# Tuning an antibody against a Thermococcus HPr domain-containing protein

Target, an HPr domain-containing protein from Thermococcus: MKIRKKVVVKNPEGLHARPASELVKALLGVSSEVYIVYKGMKANAKSILNILSLGVDPGAEVEVIVSGEDAEKVIEIVEGILDGEAKK

Starting antibody Fv, numbered sequentially along each chain: VH: EVQLVESGGGLVQPGGSLRLSCAASGFTEDIYDNHWVRQSPGKGLEWVARIFGYAGTTRYADSVKGRFTISADTSKNTAYLQMNSLRAEDTAIYYCSRTPLKELPLREYWGQGTLVTVSS VL: DIQMTQSPILLSASVGDRVTITCRASQDVDYLLAWYQQRTNGSPRLLIYSANKLESGVPSRFSGSRSGTDFTLTISSLQPEDEADYYCQQRVEFPYTFGAGTKVEIK

The two are predicted to dock like this:
């Protein structure tokens, strides 16, 4: 199953070194394919270098694309990391 | 033996405060969602709040934003809902639910609920 | 907020009947739709997630489908223990809104 979801990056630091590292760590062992699309660029969310190359600013909207049996759960992980509303 | 047990419900006056607890046992995963959902005769099922246990990020329904705070204590395996400035319309059965996000097969766990009555 | 409209509100059927409940979303929710069962005095129980995937331990007589913004829960052969309230919920955007519910009665 392939699911797409638009997510606003609410983290005030955007999707750079620390949030990107947390995302890669959270996706360890996930079998689904996970991509983040921003401004026509597509990054493998399991690759910290791919994520960083997107240059996602705070408040930006990205598209999360997940393919696999656990797609809805994986989208929840990604959104949880990108959501900076509570910071903790 | 996976369990979620809500507690802390009761009778409270309008404007009062109450803290609900959701004690989890039997869970081994550290990446999960915890939700609070309430149910009342007038409004049916209403999603209230979510905490993403791994990063601690939160979301709230507009009707409770600024008044309720969801939190988690990972050392006690317990989620909380701090409810302040309570109103009559907050009267409901409050359920917690937890979804381990990396465990297969998918399981969504629910507690038995705890009743909150705000006297009008 | 996304509104979820369920129909029918009340459904009476006999054991063995095929039962169909519908839920319409006010905007696109992709496949991010769940179905819940709630028996009298019970907590909500997840039946279907991602519109058509059975949660672990849910009987195979339950199934879900999607056509655009219209979603269907089907019970292929109604059993006595299926007497309950049924709710849909969208999970595409916060707040995760529920339908008003469908009561299924055994006659």

All structures and effects here are computed predictions, untested by experiment.

## Trial 1

The light-chain V92F variant is predicted to bind the target better, and becomes the baseline. Both residues hydrogen-bond to target K5 through the CDR-L3 backbone, so the contacts leave the gain unexplained.

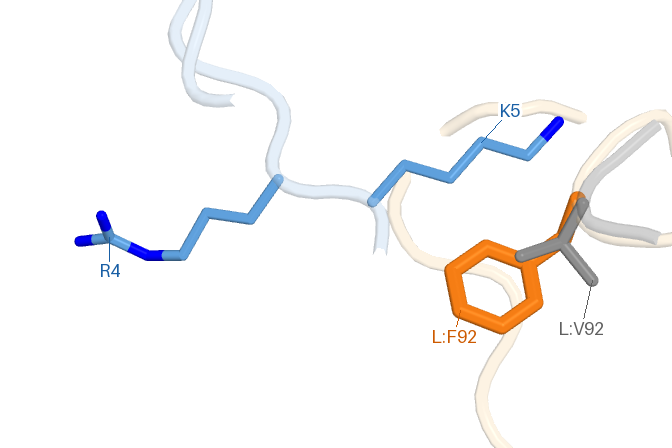
Light-chain V92F near target R4 and K5, with the old side chain gray, the new one orange and the target blue. In every panel, a dashed line is a polar contact in that particular model; the text goes by what most predictions agree on, which may be fewer bonds.

## Trial 2

For heavy-chain R50Y/G56I with light-chain N52T, the predicted effect on binding is strongly unfavorable. In CDR-H2, Y50 loses arginine's salt bridge to target D83, while I56 trades a backbone hydrogen bond with target K87 for packing against I81. Light-chain T52 gives up only a faint contact. The pose shifts, and heavy-chain I31 leaves target A26 and I77. Losing the charge pair or glycine's flexibility could be responsible.

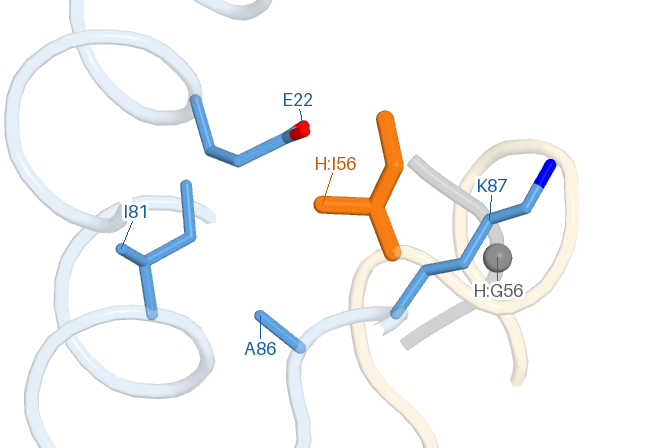
Heavy-chain G56I near target I81 and K87, with the old binder overlaid on the new pose.

## Trial 3

For heavy-chain D33S/G56L with light-chain Y96R, the modelled strength of binding grows, and all three swaps join the baseline. S33 in CDR-H1 removes a negative charge beside target E76. R96 in CDR-L3 replaces a hydrogen bond to that glutamate with salt bridges to target E76 and E79, although it lies near the positive K5. Heavy-chain L56 makes no lasting contact. Better charge matching with this acidic helix is the likely reason, but no swap is isolated.

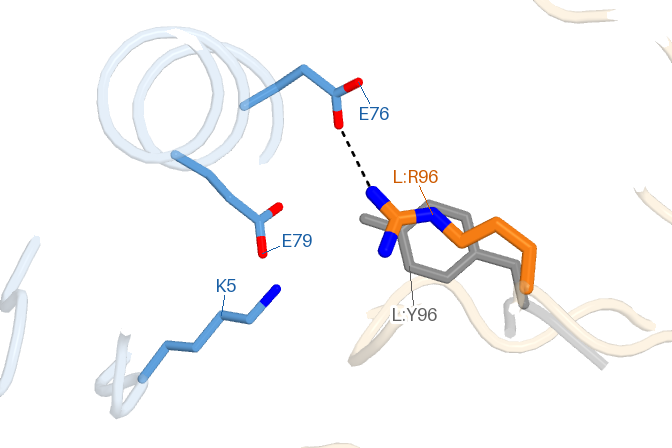
Light-chain Y96R near target K5, E76 and E79.

## Trial 4

Predicted affinity following heavy-chain F52Y turns out lower. In CDR-H2, phenylalanine lies against target I77, G80 and I81, whereas tyrosine loses I81. The added hydroxyl probably suits this nonpolar patch poorly, and F52 stays.

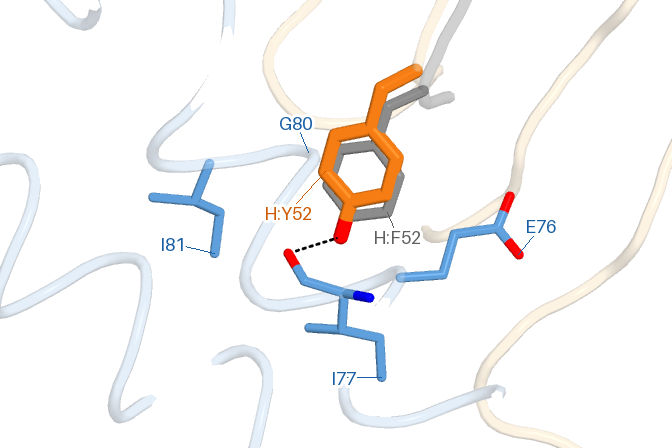
Heavy-chain F52Y near target I77, G80 and I81.

## Trial 5

If we introduce light-chain D30Q/Y31D, we can expect tighter binding, so both CDR-L1 swaps enter the baseline. Where D30 rests only against target I3, Q30 also reaches R4 and hydrogen-bonds to its backbone. Light-chain F92 gains packing against target K5, while light-chain positions 31 and 53 lose theirs against M1. A closer fit along this target strand may outweigh the loss at its tip.

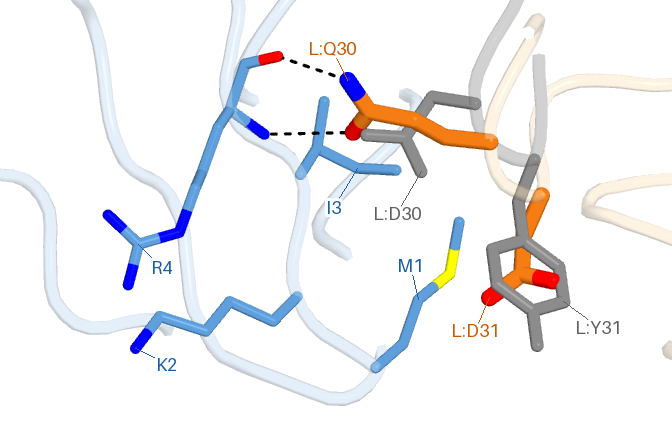
Light-chain D30Q/Y31D near target M1, I3 and R4.

## Trial 6

The variant with heavy-chain L106P and light-chain E93S is predicted to bind about equally, leaving the baseline in place. Proline in CDR-H3 leans on target K73 as leucine does, and light-chain position 93 only grazes target K5 either way. Heavy-chain E103 loses its backbone hydrogen bond to target K73 at no apparent cost.

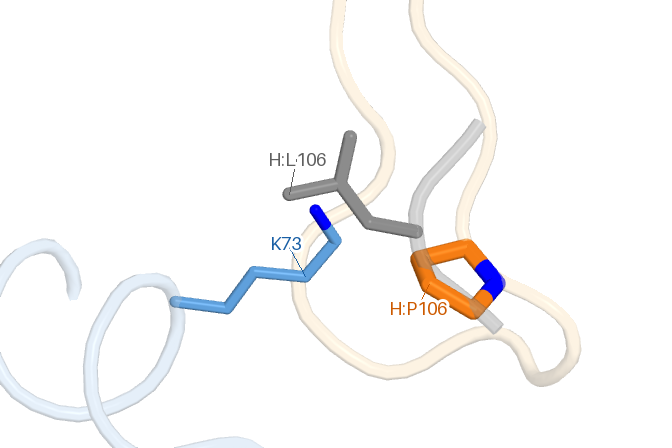
Heavy-chain L106P near target K73.

## Trial 7

For heavy-chain Y54M/T57A, the computed effect on binding is neutral, and neither CDR-H2 swap is kept. M54 replaces a hydrogen bond to target E22 with packing, keeps A26 and loses I81. A57 retains target D83 but drops threonine's hydrogen bond to the G80 backbone. The salt bridge from light-chain R96 to target E79, absent from the current baseline, returns and may compensate.

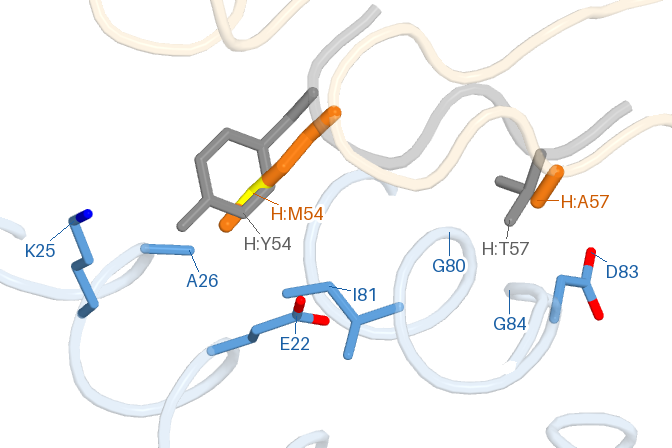
Heavy-chain Y54M/T57A near target E22, A26, G80 and D83.

## Trial 8

For heavy-chain L101I with light-chain Q30R/D31Q, the predicted strength of binding shrinks. I101 in CDR-H3 keeps leucine's target partners, K73, E76 and I77. Light-chain Q31 gains target M1, but R30 loses glutamine's packing and hydrogen bond, merely brushing target R4. Arginine may be unwelcome on this basic strand, though isoleucine's different branching could also matter.

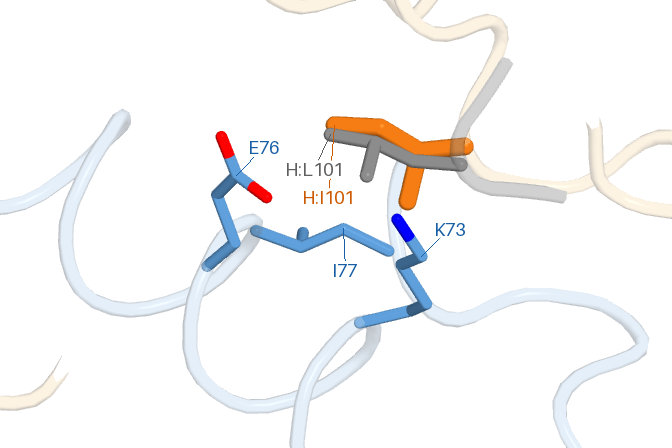
Heavy-chain L101I near target K73, E76 and I77.

## Trial 9

Modelled affinity following heavy-chain T57K/L101I comes out lower. K57 hydrogen-bonds to the target backbone at I81 instead of G80, and I101 again keeps its partners. Nearby, heavy-chain R50 loses its salt bridge to target D83, and heavy-chain I31 and F52 lose target I77 and I81, respectively. The long lysine may unsettle CDR-H2, but L101I, shared with the previous trial, is also suspect.

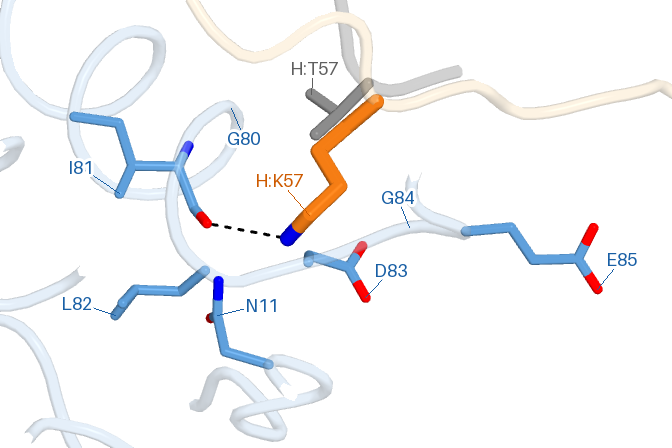
Heavy-chain T57K near target G80, I81, D83 and G84.

## Trial 10

If we introduce heavy-chain E103D with light-chain Y49W, the prediction is steady binding, so the baseline stands. The shorter D103 in CDR-H3 lacks the backbone hydrogen bond to target K73. In the framework, W49 covers target E72 and K73, where tyrosine only skims E72. These changes may cancel, or both may matter little.

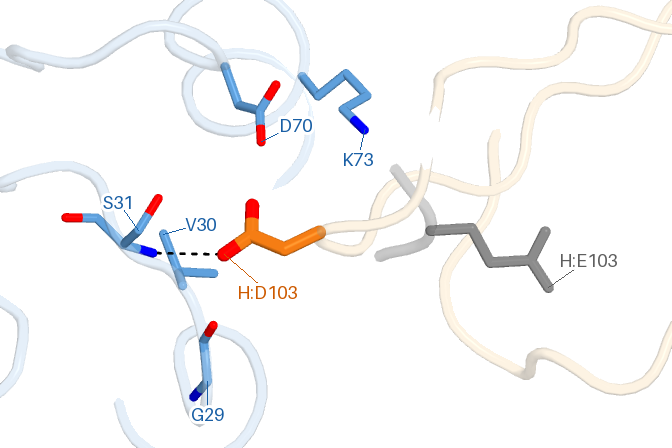
Heavy-chain E103D near target V30, D70 and K73, with the old binder overlaid on the new pose.

## Trial 11

The light-chain R91H variant is expected to bind about as well as the baseline, and is not kept. A hydrogen bond replaces this CDR-L3 residue's salt bridge to target E72, suggesting that a polar partner suffices here.

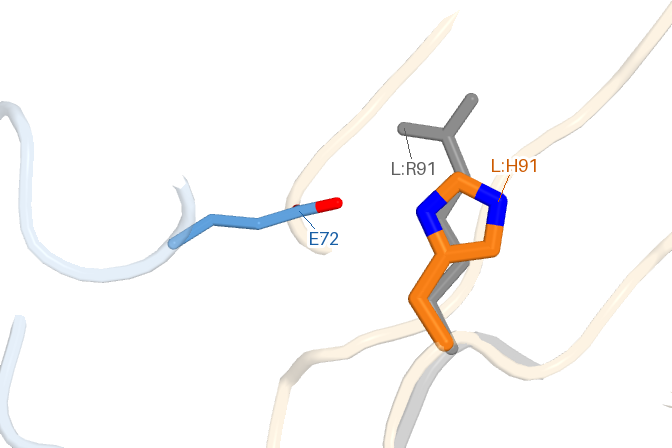
Light-chain R91H near target E72.

## Trial 12

For heavy-chain T57H with light-chain L32A/R96P, the modelled effect on binding is highly unfavorable. H57 still hydrogen-bonds to target G80 and adds a bond to G84. However, the small A32 in CDR-L1 loses target I3, P96 makes no stable contact, and heavy-chain L101 and E103 lose their hold on target K73. Proline removes a positive charge near the acidic helix and may distort CDR-L3, plausibly compounding the lost packing.

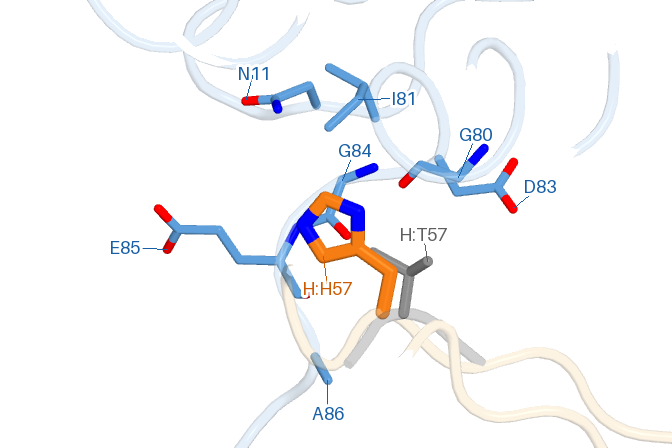
Heavy-chain T57H near target G80, I81 and G84.

## Trial 13

For heavy-chain R59P with light-chain L32D/S50T, the predicted strength of binding shrinks sharply. The complex cannot be modelled reliably, so only the old contacts offer clues. R59 in CDR-H2 pairs with target D83, which proline cannot do. L32 sits against target I3 and E72, where aspartate risks repulsion. S50 in CDR-L2 hydrogen-bonds to target E72, and threonine might crowd that site.

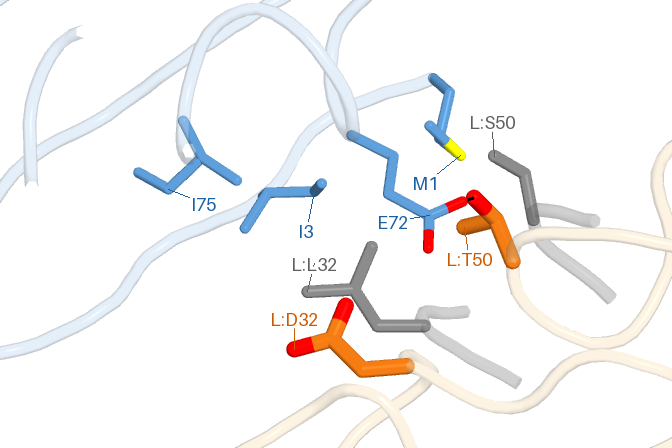
Light-chain L32D/S50T near target M1, I3 and E72.

## Trial 14

Computed affinity following light-chain Q30N is essentially unchanged, and Q30 stays. Asparagine loses packing against target R4 but keeps both the hydrogen bond to its backbone and the I3 contact. Either amide seems to serve.

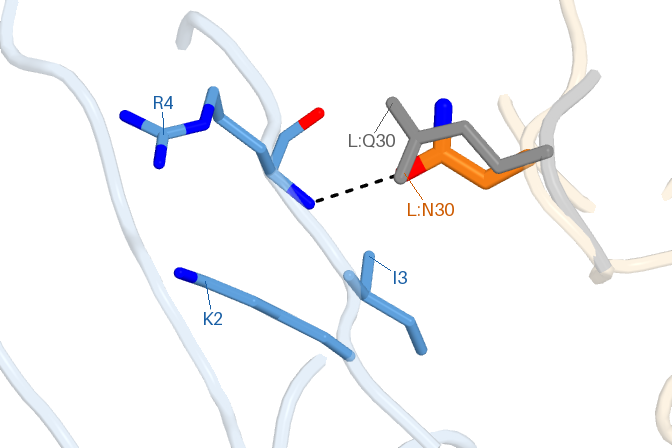
Light-chain Q30N near target K2, I3 and R4.

## Trial 15

If we introduce heavy-chain P100Y/L104I, we can expect similar binding, and neither swap is kept. Both CDR-H3 positions start with only glancing contacts. Y100 finds no steady partner and I104 just grazes target K73, so these side chains probably contribute little.

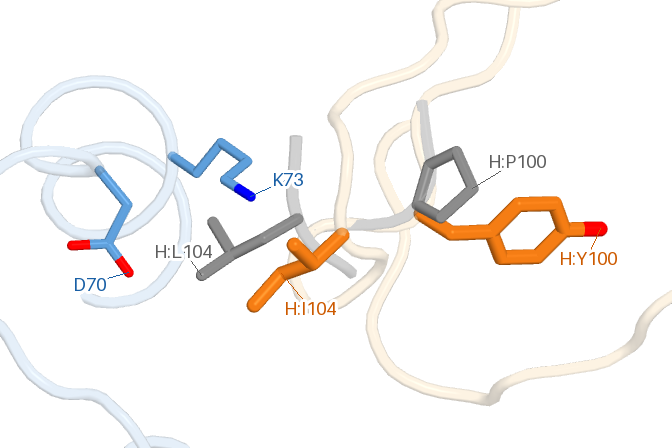
Heavy-chain P100Y/L104I near target D70 and K73.

## What the target wants

The best design carries heavy-chain D33S/G56L and light-chain D30Q/Y31D/V92F/Y96R, from trials 1, 3 and 5. It is predicted to bind far better than the start, with a confidently modelled interface.

Final design: VH: EVQLVESGGGLVQPGGSLRLSCAASGFTEDIYSNHWVRQSPGKGLEWVARIFGYALTTRYADSVKGRFTISADTSKNTAYLQMNSLRAEDTAIYYCSRTPLKELPLREYWGQGTLVTVSS VL: DIQMTQSPILLSASVGDRVTITCRASQDVQDLLAWYQQRTNGSPRLLIYSANKLESGVPSRFSGSRSGTDFTLTISSLQPEDEADYYCQQRFEFPRTFGAGTKVEIK

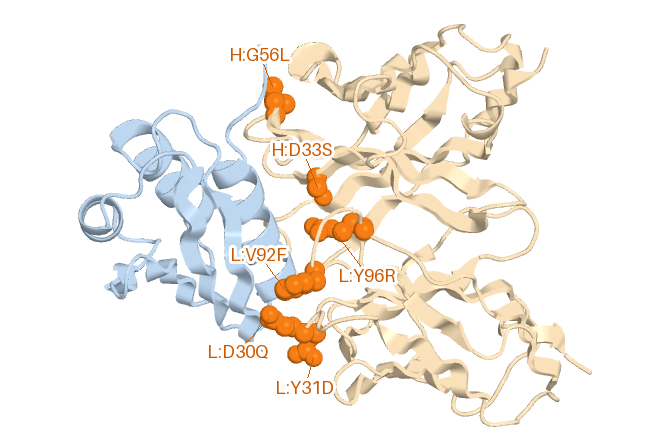
The final complex, with the target pale blue, the binder pale orange and the changed side chains as orange spheres.

The predictions favor nonpolar cover over target I77 and I81, supplied by heavy-chain I31, F52 and L101, with phenylalanine preferred to tyrosine at 52. Around target E76 and E79, they favor neutral or positive partners. Heavy-chain S33 hydrogen-bonds to target E76 in the final model, although the salt bridges of light-chain R96 come and go and are absent there. Heavy-chain R50 and R59 both pair with target D83.

On the light chain, the favored design offers an amide at 30, leucine at 32 and phenylalanine at 92 to the target's I3–K5 strand, plus hydrogen-bond donors at 50 and 91 for target E72.

The predictions argue against stripping the arginines from target D83, shrinking or charging light-chain L32, and placing arginine at light-chain 30 or proline at light-chain 96. Heavy-chain T57K/L101I is likewise disfavored. These warnings come from combined swaps, so the blame for any single one remains uncertain.